Client: The target is acyl carrier protein from an Alphaproteobacteria bacterium: MAGRTSAEHVSNDEESCLPPARVTEADIRDWCIAYLQKTVDNPSIAIGPEANFAELGLDSATSAYFIVELEEWLDAELRPELVFEYPTISALAHFIAHAEGGIPDAGSG

The starting minibinder is: SRERMEKLLEAFEKFIELIKKNEDFREDLNDEFFEEFLEEFEQEFDQLIEEMEEELEENEDDEERREIFKRLFKFLVSFIKKFRRRIRERRNNQ

The two are predicted to dock like this:
Amino acid sequence: MAGRTSAEHVSNDEESCLPPARVTEADIRDWCIAYLQKTVDNPSIAIGPEANFAELGLDSATSAYFIVELEEWLDAELRPELVFEYPTISALAHFIAHAEGGIPDAGSG
Amino acid sequence: SRERMEKLLEAFEKFIELIKKNEDFREDLNDEFFEEFLEEFEQEFDQLIEEMEEELEENEDDEERREIFKRLFKFLVSFIKKFRRRIRERRNNQ
């Protein structure tokens, strides 16, 4: 029984008292795709993680709204200019998931 | 560039019009609280634009123009956050 630390607290401890699973790069990517698919007015545009935000039709107003909604979902503060520094869904998701201090707050309701 | 600034001004005006036309905010728009919020926004926005026009006249450096654009974009994001927070707080206090 490798890793028999104690039967009392092996798996149940992780579910009862631990924070939610960390938001992963894939989670962020998938959220962005879903959000933008609902937001873009052109239903013929297939939104993939490689698409540039400008190619999706985001202007300054919709880009600002996108970053605000993303922050709210993450329960974290993001620099607004990230949408210009990382102008694709995959680049933005990668940066957020791997940036120091980008970890979601586990204690939020 | 001046073209980017004009696009941001259009984005602010567009956002304000969307708020005024949105039926979900109709009760909020008739509230003195919301009118005071818009007045504060206009004062802050006018001050920011005046500062930027002075900077643009003194500087022709593309790097400084990009910094000005980033400042305007950050202001737009901040405004959206403040508006959403005040609406949420008002609805929670009802």

Consultant: The structures and outcomes discussed here are computed predictions, plausible but not confirmed by measurement.

Client: The first step makes F73L and K81R in the binder's fourth helix. F73 rests against target S63, A64, P80, V83 and F84, while K81 touches target V68 and forms a salt bridge with E71. Does this variant bind more tightly than the starting design?

Consultant: No, it is predicted to bind about as tightly. L73 trades target V83 for I67, so leucine seems able to cover this largely nonpolar patch. R81 leaves target V68, pairs with E71 and E77, and hydrogen-bonds to the L78 backbone. These contacts bring no clear gain, and the starting design stays.

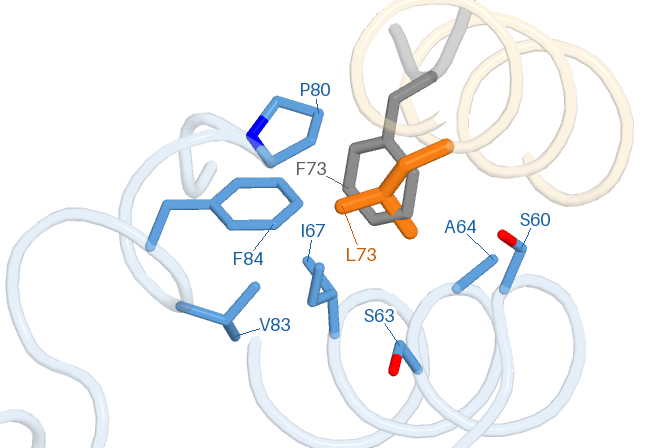
F73L beside target A64, I67, P80 and F84, with the old side chain gray, the new one orange and target residues blue. In every panel, a dashed line is a polar contact in that particular model; the text follows the consensus of the predictions, so the two can differ.

Client: Next, F73E changes the same phenylalanine, and K74N replaces a lysine lying against target P80. Explain what they do to binding.

Consultant: They greatly impair predicted binding, and no reliable bound arrangement emerges. A likely cost is burying glutamate's charge against a nonpolar surface, though K74N may contribute.

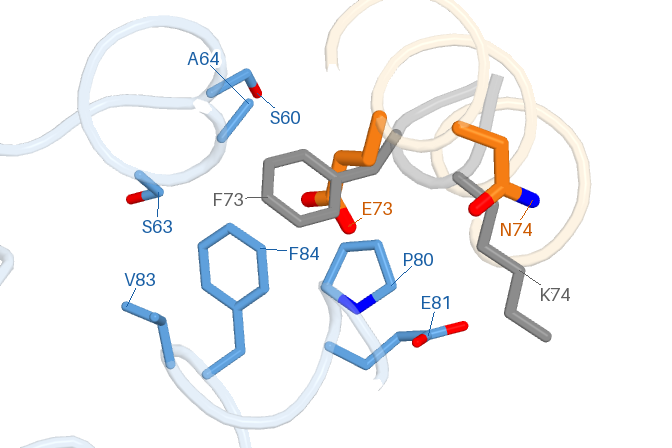
F73E and K74N with target S63, A64, P80, V83 and F84.

Client: Binder F15, in the first helix, grazes target Y65. Binder R84 hydrogen-bonds to that tyrosine, touches target V68 and pairs with E69 and E72. Are F15K and R84K likely to strengthen binding?

Consultant: No, they are probably neutral in the model, and neither is kept. K84 retains both salt bridges but loses the hydrogen bond, suggesting that charge is what matters there. K15 hydrogen-bonds to target T62, while binder K14 loses its salt bridge to target D59.

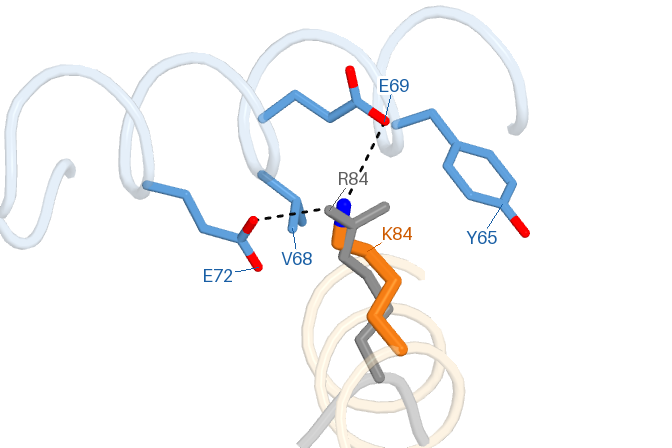
R84K with target Y65, V68, E69 and E72.

Client: Binder V77 sits among target A64, I67, V68 and P80, a helical turn from binder K81 and its salt bridge. Does the V77A, K81P variant bind more tightly than the best design so far?

Consultant: No, it is predicted to bind far less tightly, with no dependable placement on the target. Alanine may leave a gap, and proline, lacking a backbone amide hydrogen, may disrupt the helix.

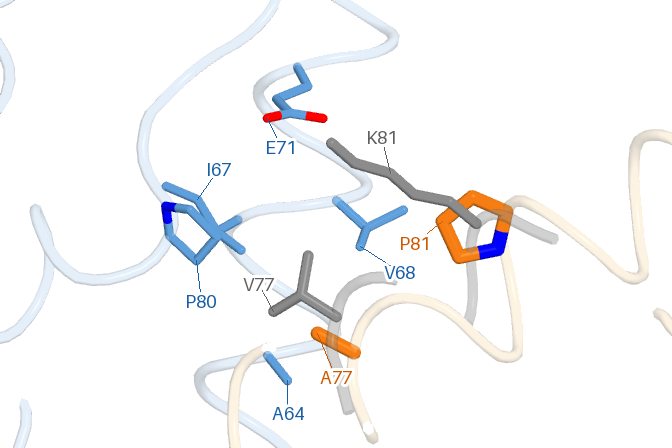
V77A and K81P laid onto the earlier pose, with target A64, I67, V68, E71 and P80.

Client: L76I and V77L change neighboring binder residues that both touch target A64. Explain their effect on binding.

Consultant: They severely impair modelled binding and leave the contacts uncertain. Both side chains remain hydrophobic, so shape is the likelier problem: isoleucine branches closer to the backbone, and leucine is bulkier than valine.

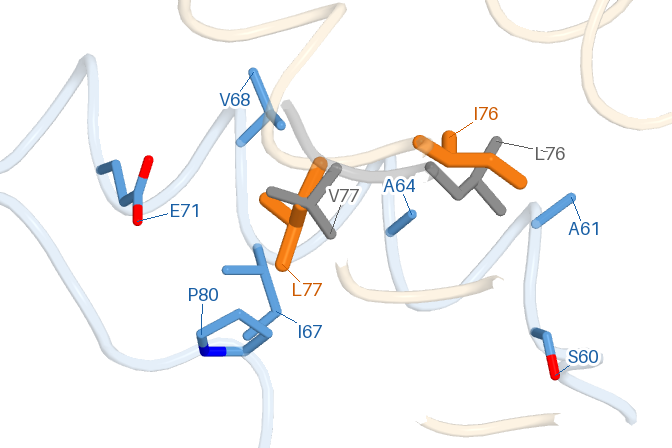
L76I and V77L with target A61, A64, I67, V68 and P80.

Client: Binder F69 and F73 both lean on target F84. Are F69L and F73L likely to strengthen binding?

Consultant: No, they are expected to weaken it, and the binder cannot be placed with confidence. Since F73L is tolerated alongside K81R, suspicion falls on F69L, or on removing both aromatic rings together.

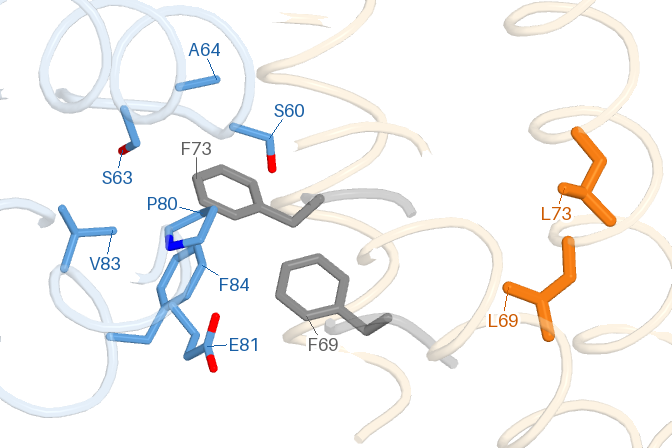
F69L and F73L laid onto the earlier pose, with target S60, P80, V83 and F84.

Client: Binder E53, in the third helix, has no stable target contact, while I80, in the fourth, touches target A64, Y65 and V68. Does the E53R, I80L variant bind more tightly?

Consultant: Yes, it is predicted to bind far more tightly, and it becomes the best design so far. L80 keeps target Y65 and V68 but releases A64. Binder F15 now reaches target A61 and A64, and binder K14 reaches A61 too, although binder F69 leaves target F84. Leucine may let the first helix settle closer, while R53 may suit the acidic target through overall charge. Their contributions cannot be separated, and both carry forward.

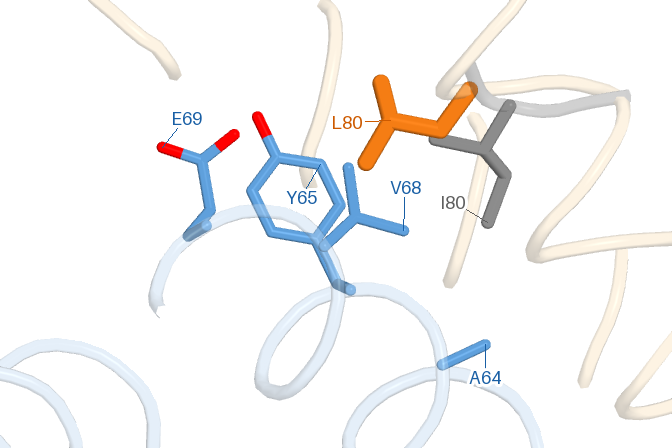
I80L with target A64, Y65, V68 and E69.

Client: In that design, binder K81 touches target V68 and pairs with E71, while binder R84 pairs with target E69 and touches E72. Explain what K81I and R84M do.

Consultant: They sharply impair predicted binding, leaving no trustworthy bound structure. Neither replacement can form a salt bridge, so these target glutamates probably lose useful positive partners.

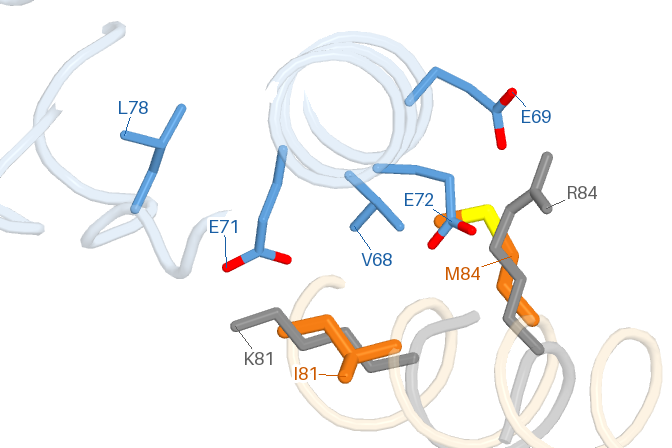
K81I and R84M laid onto the earlier pose, with target V68, E69, E71 and E72.

Client: K82L and R90W change fourth-helix residues with no lasting target contact. Are they likely to strengthen binding?

Consultant: No, they are predicted to weaken it greatly, and the binder's position becomes uncertain. Direct contacts do not explain this. Losing positive charge or exposing hydrophobic groups might be responsible.

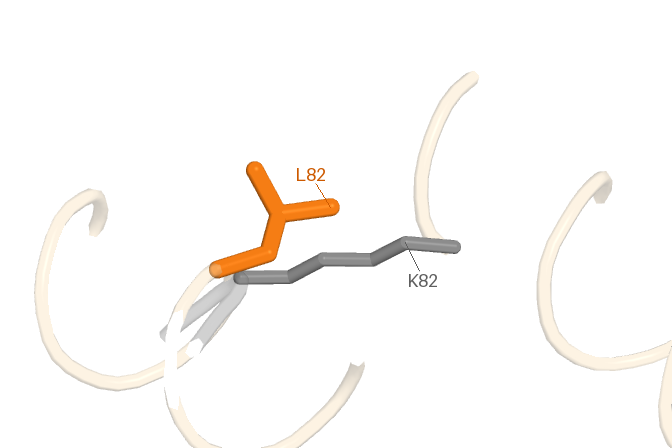
K82L, with no target residue near enough to draw.

Client: In the binder's first helix, F15 touches target A61, A64 and Y65, and L18 touches target T62 and Y65. Does the F15W, L18V variant bind more tightly than the best design so far?

Consultant: No, far less tightly, by prediction. W15 only brushes target S60 and A61, V18 has no regular contact, and binder K14 loses its salt bridge to target D59. Despite some added fourth-helix contacts, a larger ring beside a shorter side chain seems to spoil the first helix's fit.

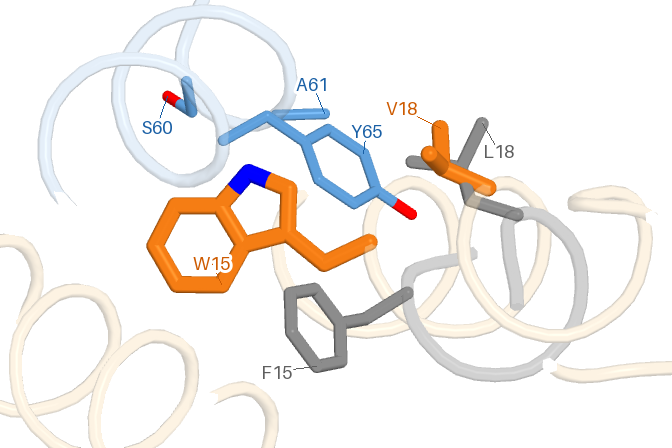
F15W and L18V with target S60, A61 and Y65, the old binder laid onto the new pose.

Client: Binder N22, in a loop, hydrogen-bonds to target Y65, and binder L76 lies against target A61 and A64. Explain what N22D and L76E do to binding.

Consultant: They enhance predicted binding, and both join the best design so far. E76 hydrogen-bonds to target S60 and the backbone of A61. These begin a target helix, where free backbone amides often welcome a carboxylate. D22 keeps the bond to target Y65 and also presses against it, though close to the like charge of target E69. Binder F69 gains target D59 and S60. The new hydrogen bonds are a plausible cause, but neither edit appears alone.

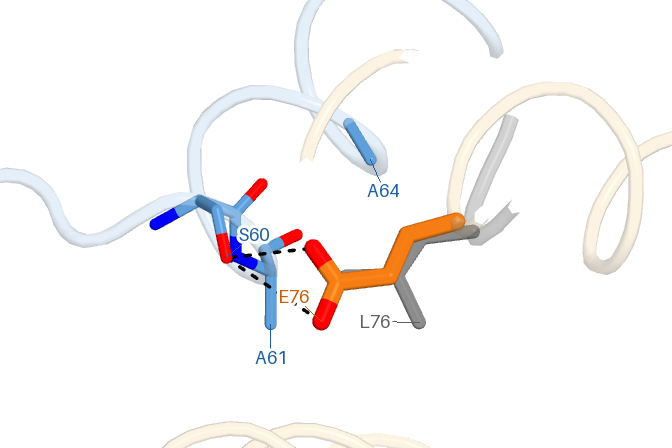
L76E with target S60, A61 and A64.

Client: Binder F73 now covers target S63, A64, I67, P80, V83 and F84, and binder R84 pairs with target E69 and E72. Are F73L and R84K likely to strengthen binding?

Consultant: No, the predicted effect is about neutral, so neither is adopted. L73 gives up target I67 and V83, while K84 keeps both salt bridges and touches target V68. Each apparently preserves the chemistry its position needs.

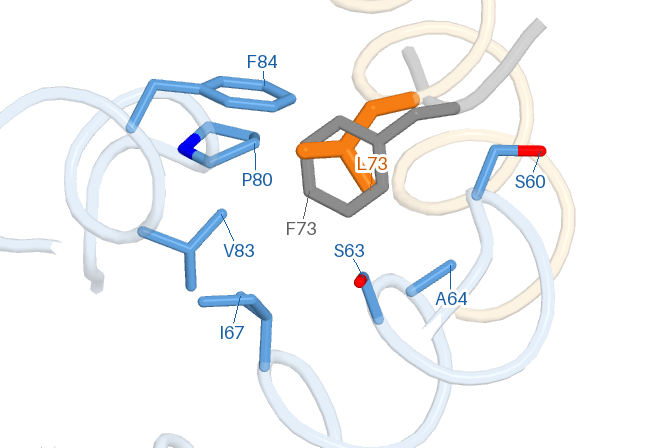
F73L with target S63, A64, I67, P80, V83 and F84.

Client: Binder E3, in the first helix, makes no consistent target contact, and K70, in the fourth, rests on target F84. Does the E3A, K70I variant bind more tightly?

Consultant: No, it is computed to bind less tightly. I70 still touches target F84, while binder K14 loses its packing against target D59. The contacts explain little, though lysine's charge may be useful near target E81.

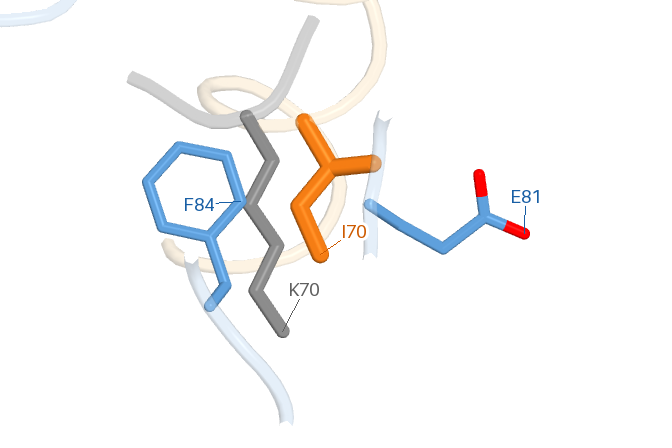
K70I with target E81 and F84.

Client: Now K70I, at that same contact, comes with A11H, which replaces a first-helix alanine skimming target S60. Explain their effect.

Consultant: They strongly impair modelled binding. H11 meets target S60 and I70 keeps target F84, but binder F69, L72 and F73 lose target D59, S60 and I67, respectively. Histidine may crowd this region, although the shared K70I could account for part of the loss.

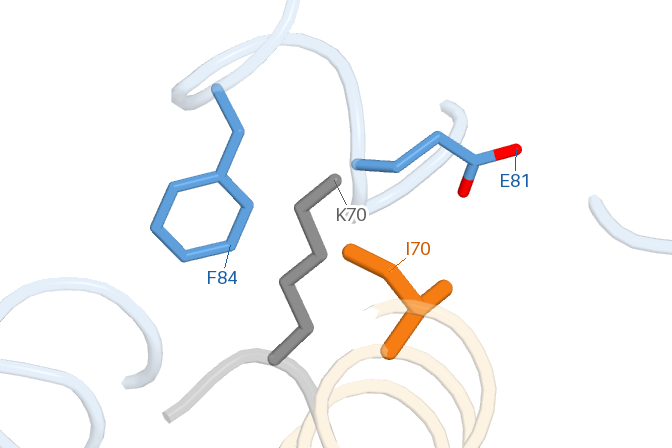
K70I beside target E81 and F84.

Client: Binder I19, in the first helix, lies against target Y65, which binder F25, in the second, only just reaches. Are I19L and F25D likely to strengthen binding?

Consultant: No, they are expected to weaken it considerably. Neither new residue holds a target contact, the binder shifts, and its K14 and F15 lose target D59 and A61, respectively. The edits may remove hydrophobic support around the tyrosine or disturb the binder's own packing.

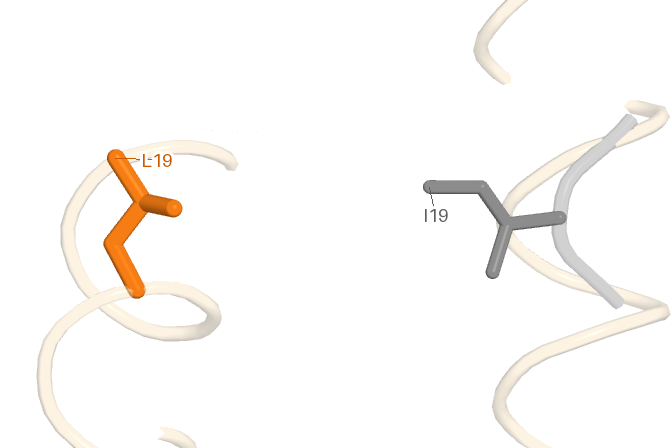
I19L, the old binder laid onto the new pose, with no target residue near enough to draw.

Client: Binder F69 spans target D59, S60 and F84, sharing that last contact with binder K70. Does the F69W, K70I variant bind more tightly than the best design so far?

Consultant: No, less tightly in the model. W69 retains only target S60, while I70 stays on target F84. Tryptophan may fit poorly, but K70I also appears in other weakened variants, so the cause is unresolved.

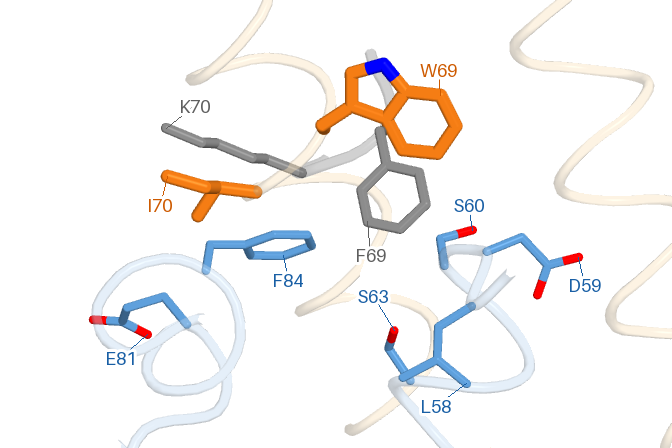
F69W and K70I with target D59, S60, E81 and F84.

Client: F69L and K70L put leucine at both of those contacts with target F84. Explain what they do to binding.

Consultant: They greatly impair predicted binding. L70 touches target E81 and F84, but L69 has no steady partner, and binder K74 loses its packing against target E81. Leucine probably lacks the reach of the ring at binder position 69, and the lost lysine may also matter.

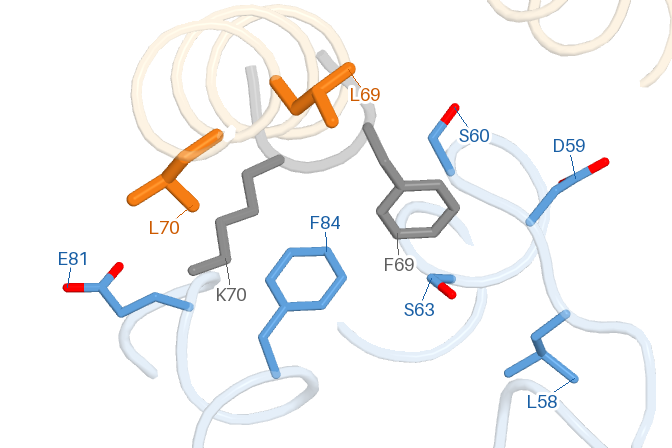
F69L and K70L with target D59, S60, E81 and F84.

Client: F69L removes the ring touching target D59, S60 and F84, and L80I restores isoleucine against target Y65 and V68. Is this pair likely to strengthen binding?

Consultant: No, predicted binding is much weaker. L69 again falls out of contact, I80 regains target A64, and binder E76 loses its bond to the target A61 backbone. This fits a preference for binder F69 and L80 without isolating either.

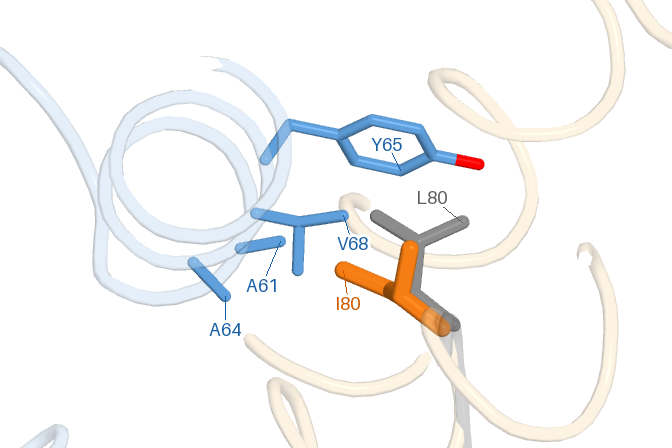
L80I with target A61, A64, Y65 and V68.

Client: F73L and K81R return, now where binder F73 covers the patch around target A64 and F84, and binder K81 pairs with target E71. Does this variant bind more tightly than the best design so far?

Consultant: No, it is predicted to bind about as tightly, and is not kept. L73 loses only target V83, while R81 again adds target E77 and the L78 backbone. Both edits may be neutral, or their effects may cancel.

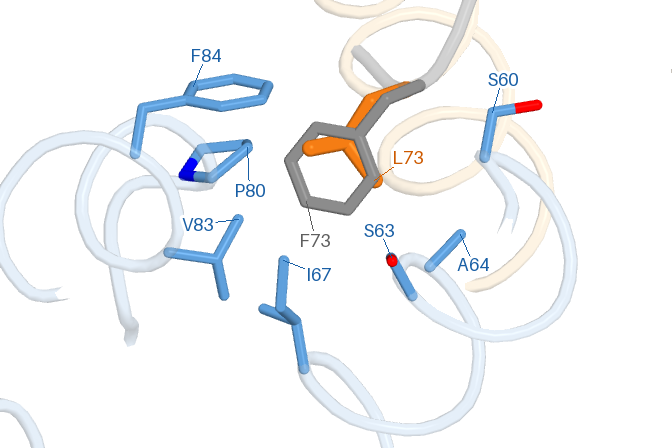
F73L beside target S63, A64, I67, P80, V83 and F84.

Client: Which design is best overall?

Consultant: The one carrying N22D, E53R, L76E and I80L, which has a confidently modelled interface and is predicted to bind far better than the start: SRERMEKLLEAFEKFIELIKKDEDFREDLNDEFFEEFLEEFEQEFDQLIEEMREELEENEDDEERREIFKRLFKFEVSFLKKFRRRIRERRNNQ

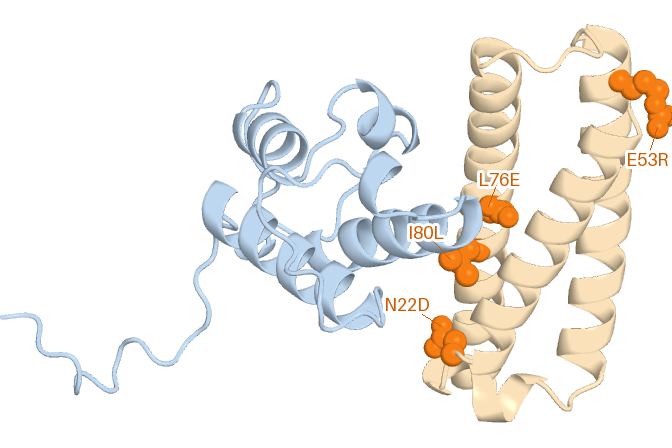
The final complex, with the target pale blue, the binder pale orange and side chains that differ from the start as orange spheres.

Client: What does this target want from a binder?

Consultant: The predictions favor a closely fitted hydrophobic face on the binder's fourth helix: phenylalanine at 69, phenylalanine or leucine at 73, valine at 77 and leucine at 80, covering target A64, Y65, I67, V68, P80 and F84. Binder F15, L18 and I19 extend that face over target A61 and Y65.

Around it, they favor positive side chains facing target acids: binder K14 with target D59, K74 with target E81, lysine or arginine at 81 with target E71, either at 84 with target E69 and E72, and R88 with target E72. Binder acids appear to fit where they accept hydrogen bonds, as E76 does from target S60 and A61, and D22 from target Y65.

Because the edits come in pairs, single-position advice is inference. Still, the predictions argue against charge at binder position 73, proline in the fourth helix, resizing 69 or 77, and swapping that helix's lysines and arginines for hydrophobic residues, even where they do not touch the target.